Designing a minibinder against a cytochrome c domain-containing protein

The surface that the binder covers is mostly helical, with leucine, valine and phenylalanine side chains lying among histidines and charged residues, and a loop alongside. It belongs to a cytochrome c domain-containing protein from unclassified Candidatus Kentron.

Target sequence: MAGVQYKAECPGCHLTGDILAFLIGPEKEAVTHEILRFPGDMGHKVFHYLDLFRNGKNAIQTGKALQIVGELLAILEKGRLQYKRRTFRISEAVFRNAMESVFQNLASGALKPPLKDNNYFYPILAAKAEDAAAFEKRQEEERRAGRRRAAAAPARESTPAEAAAAEAARDDLFRKFGSRGVESNR

The binder has 63 residues in three helices and starts as: NFYMDAFEKKFNIIMEKEKKGEPVTPEDREAYTIAALLLISYLLSTPEERKEVKKAFKKFEKN

A model of the two together, with the target as the first chain:
Amino acid sequence: MAGVQYKAECPGCHLTGDILAFLIGPEKEAVTHEILRFPGDMGHKVFHYLDLFRNGKNAIQTGKALQIVGELLAILEKGRLQYKRRTFRISEAVFRNAMESVFQNLASGALKPPLKDNNYFYPILAAKAEDAAAFEKRQEEERRAGRRRAAAAPARESTPAEAAAAEAARDDLFRKFGSRGVESNR
Amino acid sequence: NFYMDAFEKKFNIIMEKEKKGEPVTPEDREAYTIAALLLISYLLSTPEERKEVKKAFKKFEKN
Repeated sequence: MAGVQYKAECPGCHLTGDILAFLIGPEKEAVTHEILRFPGDMGHKVFHYLDLFRNGKNAIQTGKALQIVGELLAILEKGRLQYKRRTFRISEAVFRNAMESVFQNLASGALKPPLKDNNYFYPILAAKAEDAAAFEKRQEEERRAGRRRAAAAPARESTPAEAAAAEAARDDLFRKFGSRGVESNR
Repeated sequence: NFYMDAFEKKFNIIMEKEKKGEPVTPEDREAYTIAALLLISYLLSTPEERKEVKKAFKKFEKN
């Protein structure tokens, strides 16, 4: 794999090109490169997540780091997780929510690092995927019920406050679960 | 962890600019990438290897 090259001086670090080429090496560059492939702010979260595998001041083995990150990236690229003989549909929003739950558990003390592998994360991810699928199912049922009510009842306009509240609640739910959670793999 | 704090600082600069609609410059992205590489170098390096990472980090922070 070709390494990352930094040919221009950084305004904050004038020696970065030559020093980084010396320090990084192809294996450490590969780990960084894989994390930078994550969409949006998920790469940032994955850097924090990887730190959870460090035992005190000890190094994380590079091969282990590549395996951890590679598994997560594959899940996002495929859009699915296979866990305990089930397949879960994994959107970016579902993945983000599961990662945030890991950090919430760290902050509360429910999680005590170091982690050894992704097996702590996978059941959390699966649970978030199921929540998203259940949310999508309820939304479809509500749309059907709404169409039947509209066909049978006189029109009623929402107040501005009711419309604003409904939009905010929907946006919050989509932020948490996304529109594409767990779907049955056919 | 000083490496994580520096990484967060560079990330937050980019995020604040994106929220304000300000352009994220190539220099901003390079600083973020260098901070990420230093953090990974710290996480994956033995204490002996970290002596050189610390030198690079000190120069990075001063600039």

All structures and binding outcomes here are computed, not measured. Each design makes swaps in the current lead, the best binder so far.

Versus the starting binder, the design with glutamate 30 to leucine, serine 45 to phenylalanine and lysine 59 to arginine is predicted to bind far more weakly. Originally, Glu30 in binder helix 2 rests on target Cys10, loop residue Ser45 grazes target Lys28 and Ala59, and Lys59 in helix 3 has no steady partner. The variant cannot be placed reliably, so contacts cannot explain the loss.

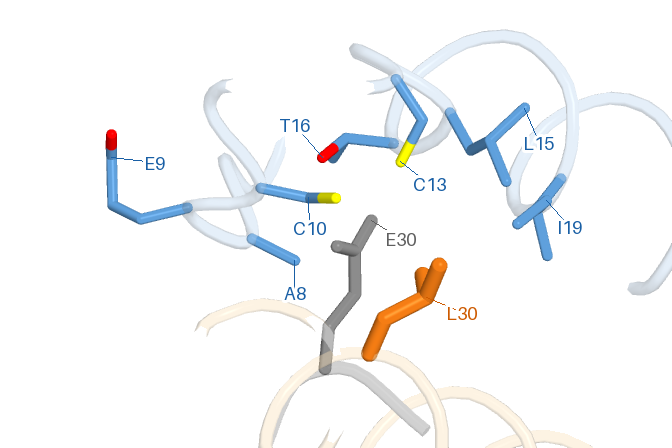
Glutamate 30 to leucine near target Cys10 and Thr16, with the old side chain gray, the new one orange and target residues blue. These views use one predicted model apiece and draw its polar contacts as dashes; some don't hold up in repeat predictions, and the text doesn't count them.

If the binder takes on methionine 4 to leucine, glutamate 30 to proline and glutamate 52 to leucine, its engagement is expected to be severely impaired. Met4 in helix 1 starts against target His48 and Asp51, while Glu52 in helix 3 makes no lasting contact. Again no trustworthy pose emerges. Proline may disturb helix 2, but its effect is not isolated.

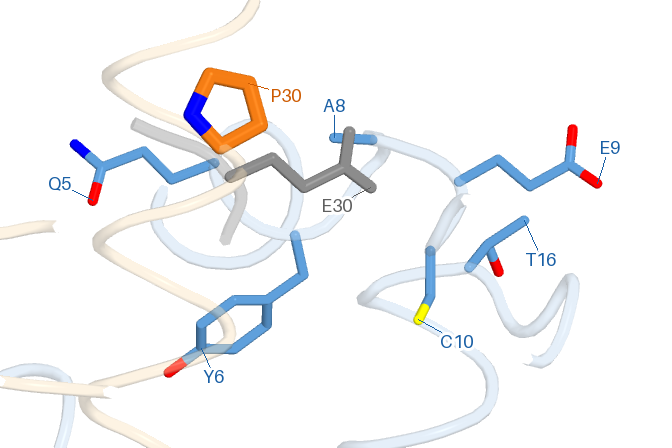
Glutamate 30 to proline near target Tyr6 and Cys10.

In the presence of phenylalanine 11 to glutamine, modelled binding appears greatly enhanced. The old ring, in helix 1, lies against target Asp41 and His44. Glutamine keeps the Asp41 contact and hydrogen-bonds to the His44 backbone, suggesting that an amide suits this polar spot. Binder Phe7 and Met15 gain packing, although binder Glu8 loses its hydrogen bonds to target His44 and His48. This becomes the current lead.

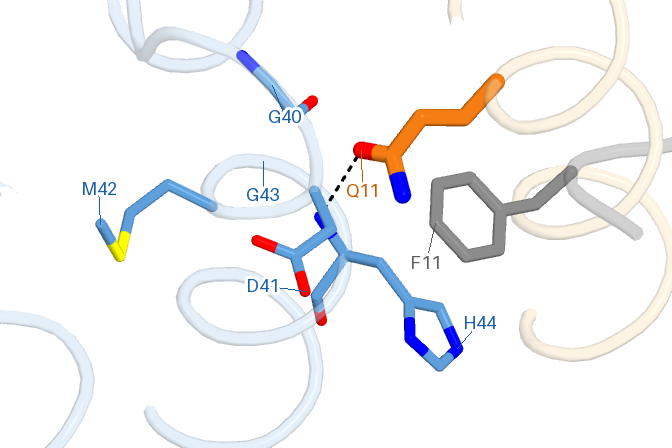
Phenylalanine 11 to glutamine beside target Asp41 and His44.

Leucine 37 to arginine, isoleucine 40 to threonine and serine 41 to alanine, all in helix 2, together register as a predicted affinity gain. Leu37 lies among target Leu20, Ala21, Ile24 and Thr32. Arginine keeps some of that packing while forming a salt bridge with target Glu29 and a hydrogen bond to the Gly17 backbone. Binder Thr40 gives up contact with target Phe47 but hydrogen-bonds to Thr32, and position 41 stays marginal. The new polar pairings plausibly help, and all three swaps carry forward.

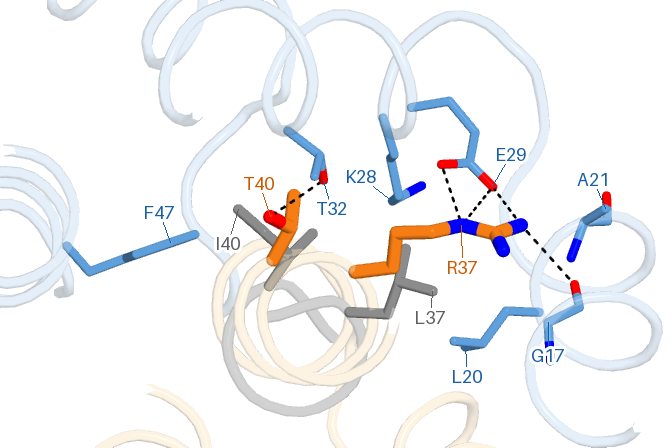
Leucine 37 to arginine and isoleucine 40 to threonine, with target Gly17, Glu29 and Thr32.

Consider methionine 4 to tryptophan with arginine 37 to lysine, which sharply worsens predicted binding. Tryptophan touches the same target residues as methionine. Lysine keeps the salt bridge to target Glu29 but loses Gly17 and Leu20, and binder Gln11 loses its hold on target Asp41 and His44. Either the bulkier ring or the shorter cation could be responsible.

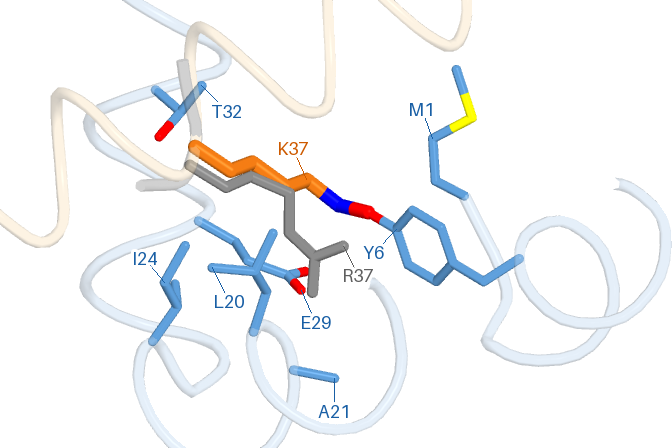
Arginine 37 to lysine near target Glu29 and Thr32.

Versus the current lead, the design with isoleucine 34 to glutamate and tyrosine 42 to phenylalanine is predicted to be the stronger binder. In helix 2, position 34 leaves target Thr16 and only brushes Gln5 and Leu20, so a polar side chain may be comfortable there. Phe42 settles against target Arg54, which tyrosine hardly reaches, and binder Arg50 gains a hydrogen bond to the target's Asn58 backbone. Both swaps enter the current lead, their separate contributions unknown.

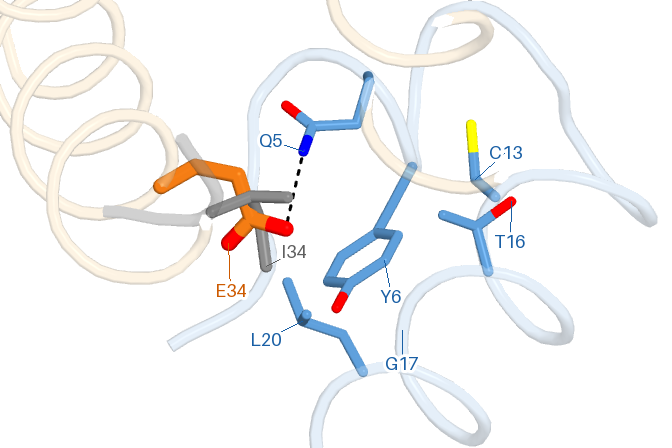
Isoleucine 34 to glutamate near target Gln5, Thr16 and Leu20.

If the binder takes on asparagine 63 to histidine, its engagement is expected to be preserved. This previously unengaged terminal position now meets target Leu15, while binder Phe42 loses target Arg54. The changes may offset each other, and the swap is not kept.

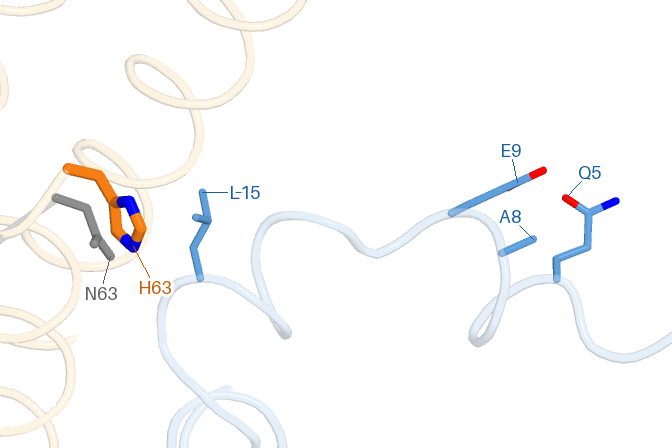
Asparagine 63 to histidine near target Leu15.

With leucine 39 to asparagine and leucine 44 to proline, computed binding appears greatly diminished. Leu44 in helix 2 nestles among target Lys28, Val31, Ile60, Thr62 and Ala65. Proline instead lies along target residues 59 to 62, with backbone hydrogen bonding to Thr62, and the pose shifts. Asn39 still meets target Phe47 but is more polar than leucine. Poorer hydrophobic packing is a likely cause.

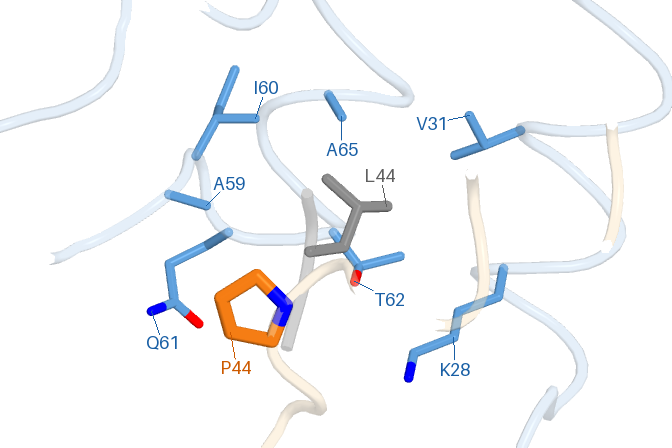
Leucine 44 to proline among target Val31, Ile60 and Thr62.

Alanine 56 to serine registers as a predicted affinity loss. Alanine, in helix 3, only grazes target Thr16, and serine has no stable partner, so local contacts explain little. The binder shifts, however, and its Phe42 and Arg50 let go of the target loop at Arg54, Lys57 and Asn58.

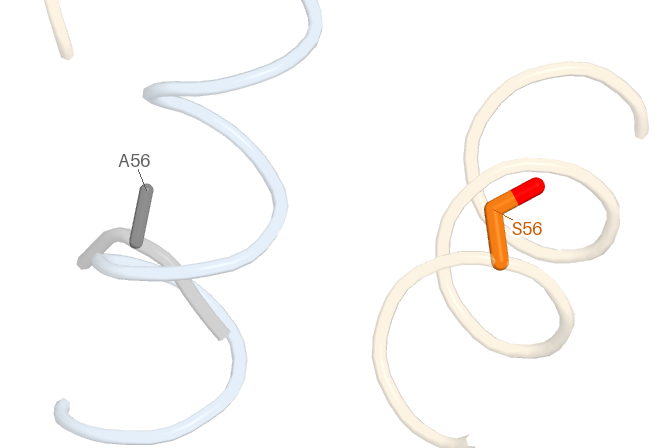
Alanine 56 to serine, with the old binder laid onto the new pose and no target residue near enough to draw.

Consider glutamate 34 to tyrosine with leucine 38 to isoleucine, which worsens modelled binding. Tyrosine gains packing against target Leu20, while position 38, a helical turn away, largely loses it. The ring may be a poor replacement for leucine's fit.

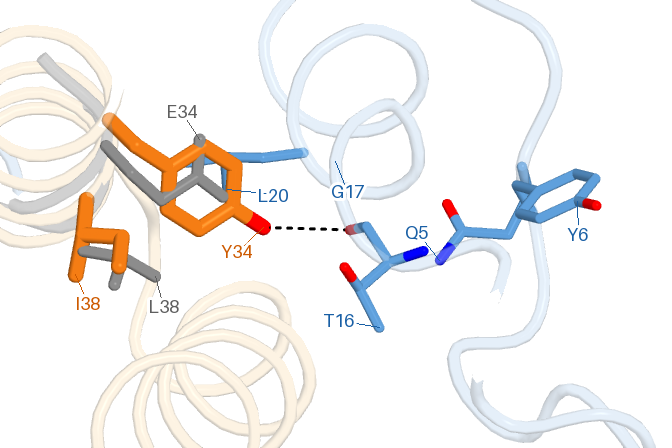
Glutamate 34 to tyrosine and leucine 38 to isoleucine around target Leu20.

Versus the current lead, the leucine 39 to isoleucine design is predicted to be the weaker binder. Both isomers contact target Phe47, but binder Met4, Phe7 and Leu43 lose target Asp51, Leu36 and Phe47 respectively. Target Asp18 gains a salt bridge with binder Arg37 but also sits near the like-charged binder Glu30. Leucine's shape may help seat its neighbours.

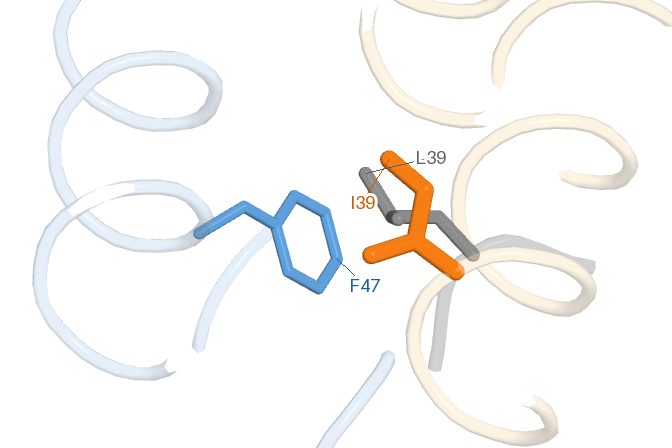
Leucine 39 to isoleucine beside target Phe47.

If the binder takes on glutamate 34 to threonine and serine 45 to phenylalanine, its engagement is expected to be badly impaired. Position 34 stays peripheral, while the new ring packs against target Ile24 and Lys28. Binder Arg50 loses its bond to target Asn58, but the contacts do not readily explain so large a drop.

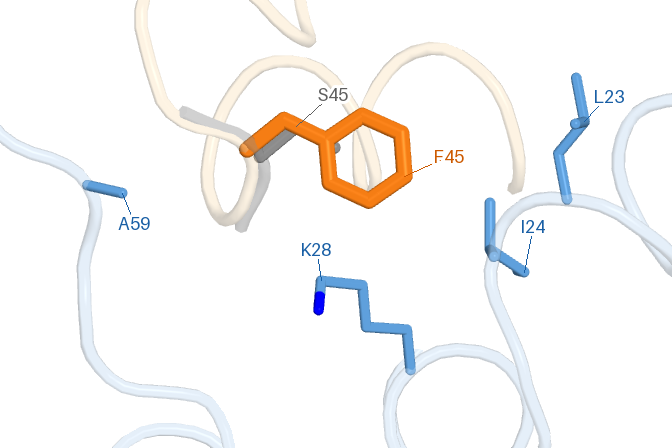
Serine 45 to phenylalanine near target Ile24 and Lys28.

In the presence of methionine 15 to asparagine, glutamate 30 to serine and lysine 59 to tyrosine, predicted binding appears much diminished. The shorter Asn15 in helix 1 scarcely reaches target Gly40 and Asp41, where methionine packs. Tyr59 loses the contact with target Thr16 that lysine makes in the current lead, and position 30 is unengaged either way. Losses at separate sites may add up.

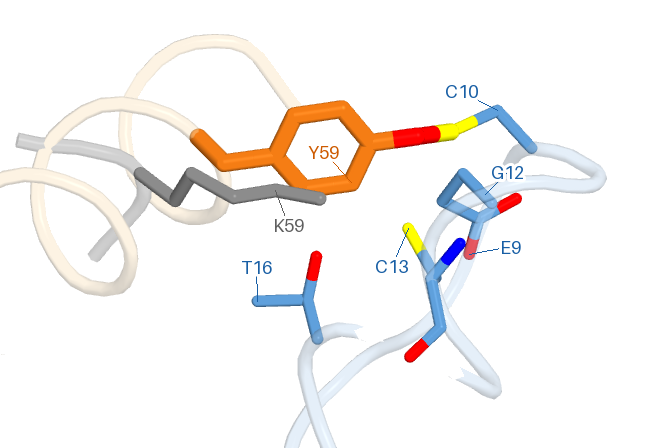
Lysine 59 to tyrosine near target Cys13 and Thr16.

Lysine 59 to histidine registers as a computed affinity loss. Histidine skims target Thr16 and its neighbours without settling, and binder Arg50 loses its bond to target Asn58. Lysine's slender, flexible chain may fit best here.

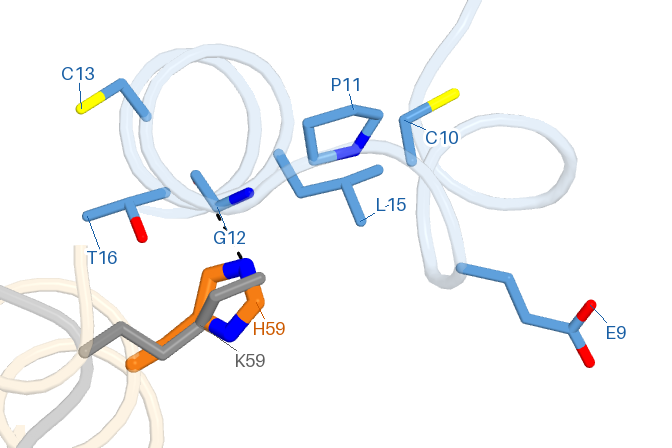
Lysine 59 to histidine near target Pro11, Leu15 and Thr16.

Consider methionine 15 to phenylalanine, phenylalanine 42 to arginine and leucine 44 to glutamine, which together greatly worsen predicted binding. Phe15 retains target Gly40 but loses Asp41. Arg42 puts a positive charge beside target Arg54, probably causing repulsion. Gln44 hydrogen-bonds to target Thr62 but gives up packing with Ile60 and Ala65.

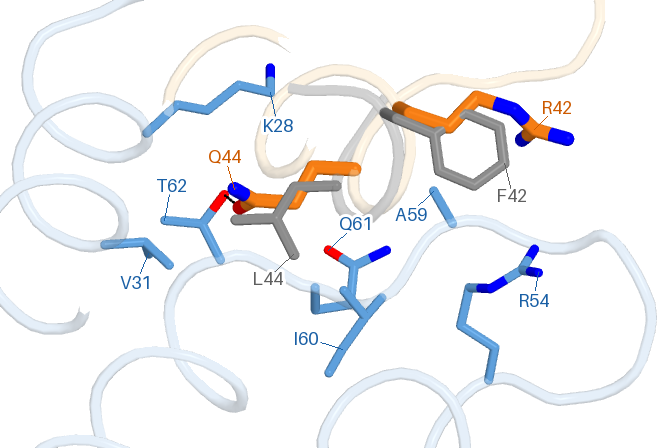
Leucine 44 to glutamine and phenylalanine 42 to arginine, with target Arg54, Ile60 and Thr62.

Versus the current lead, the design with tyrosine 32 to aspartate, valine 53 to isoleucine and lysine 59 to arginine is predicted to bind far more weakly. In helix 2, a ring resting on target Leu36 gives way to a short, charged group that hardly reaches it, probably a poor trade. Ile53 in helix 3 stays marginal near target Leu23, and Arg59 leaves target Thr16 to brush Leu15.

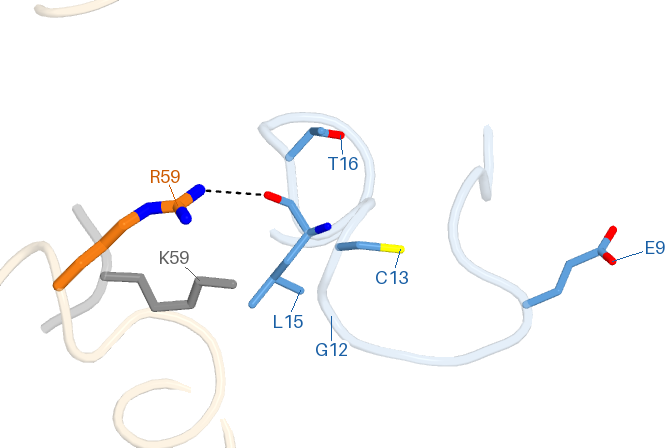
Lysine 59 to arginine near target Leu15 and Thr16.

The best design overall carries Gln11, Glu34, Arg37, Thr40, Ala41 and Phe42. Its interface is modelled with confidence, and it is predicted to bind far better than the start.

Final sequence: NFYMDAFEKKQNIIMEKEKKGEPVTPEDREAYTEAARLLTAFLLSTPEERKEVKKAFKKFEKN

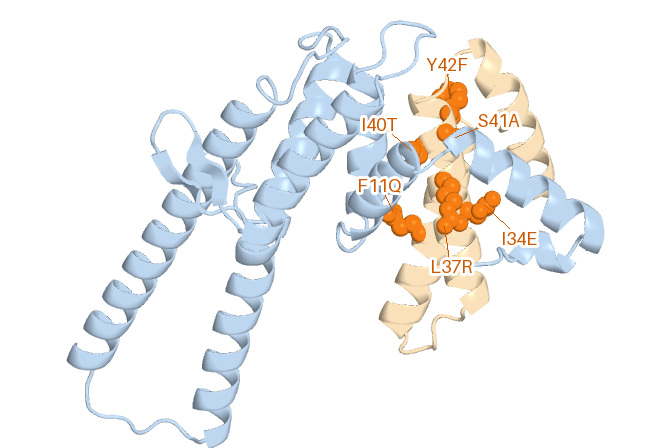
The final complex, with the target pale blue, the binder pale orange and side chains that differ from the start as orange spheres.

The predictions favor a hydrophobic centre, with binder Met4, Phe7, Ala36, Leu39 and Leu43 around target Phe47. They also favor leucine at 44 against target Val31 and Ile60, leucine at 38 against target Leu20, and a ring at 32 on target Leu36. Polar groups are favored where they find partners: glutamine at 11 for the target's His44 backbone, the only gain traced to a single swap, and arginine at 37 and threonine at 40 for target Glu29 and Thr32. Binder Phe42 and Arg50 hold the target loop, while binder Met15 and Lys59 reach outlying patches.

The predictions disfavor isoleucine at 39, serine at 56 and histidine at 59, each tested alone. Less certainly, because these came in combinations, they disfavor prolines in helix 2, polar replacements for the central leucines, a bulky ring at 45, and a positive charge at 42 facing target Arg54.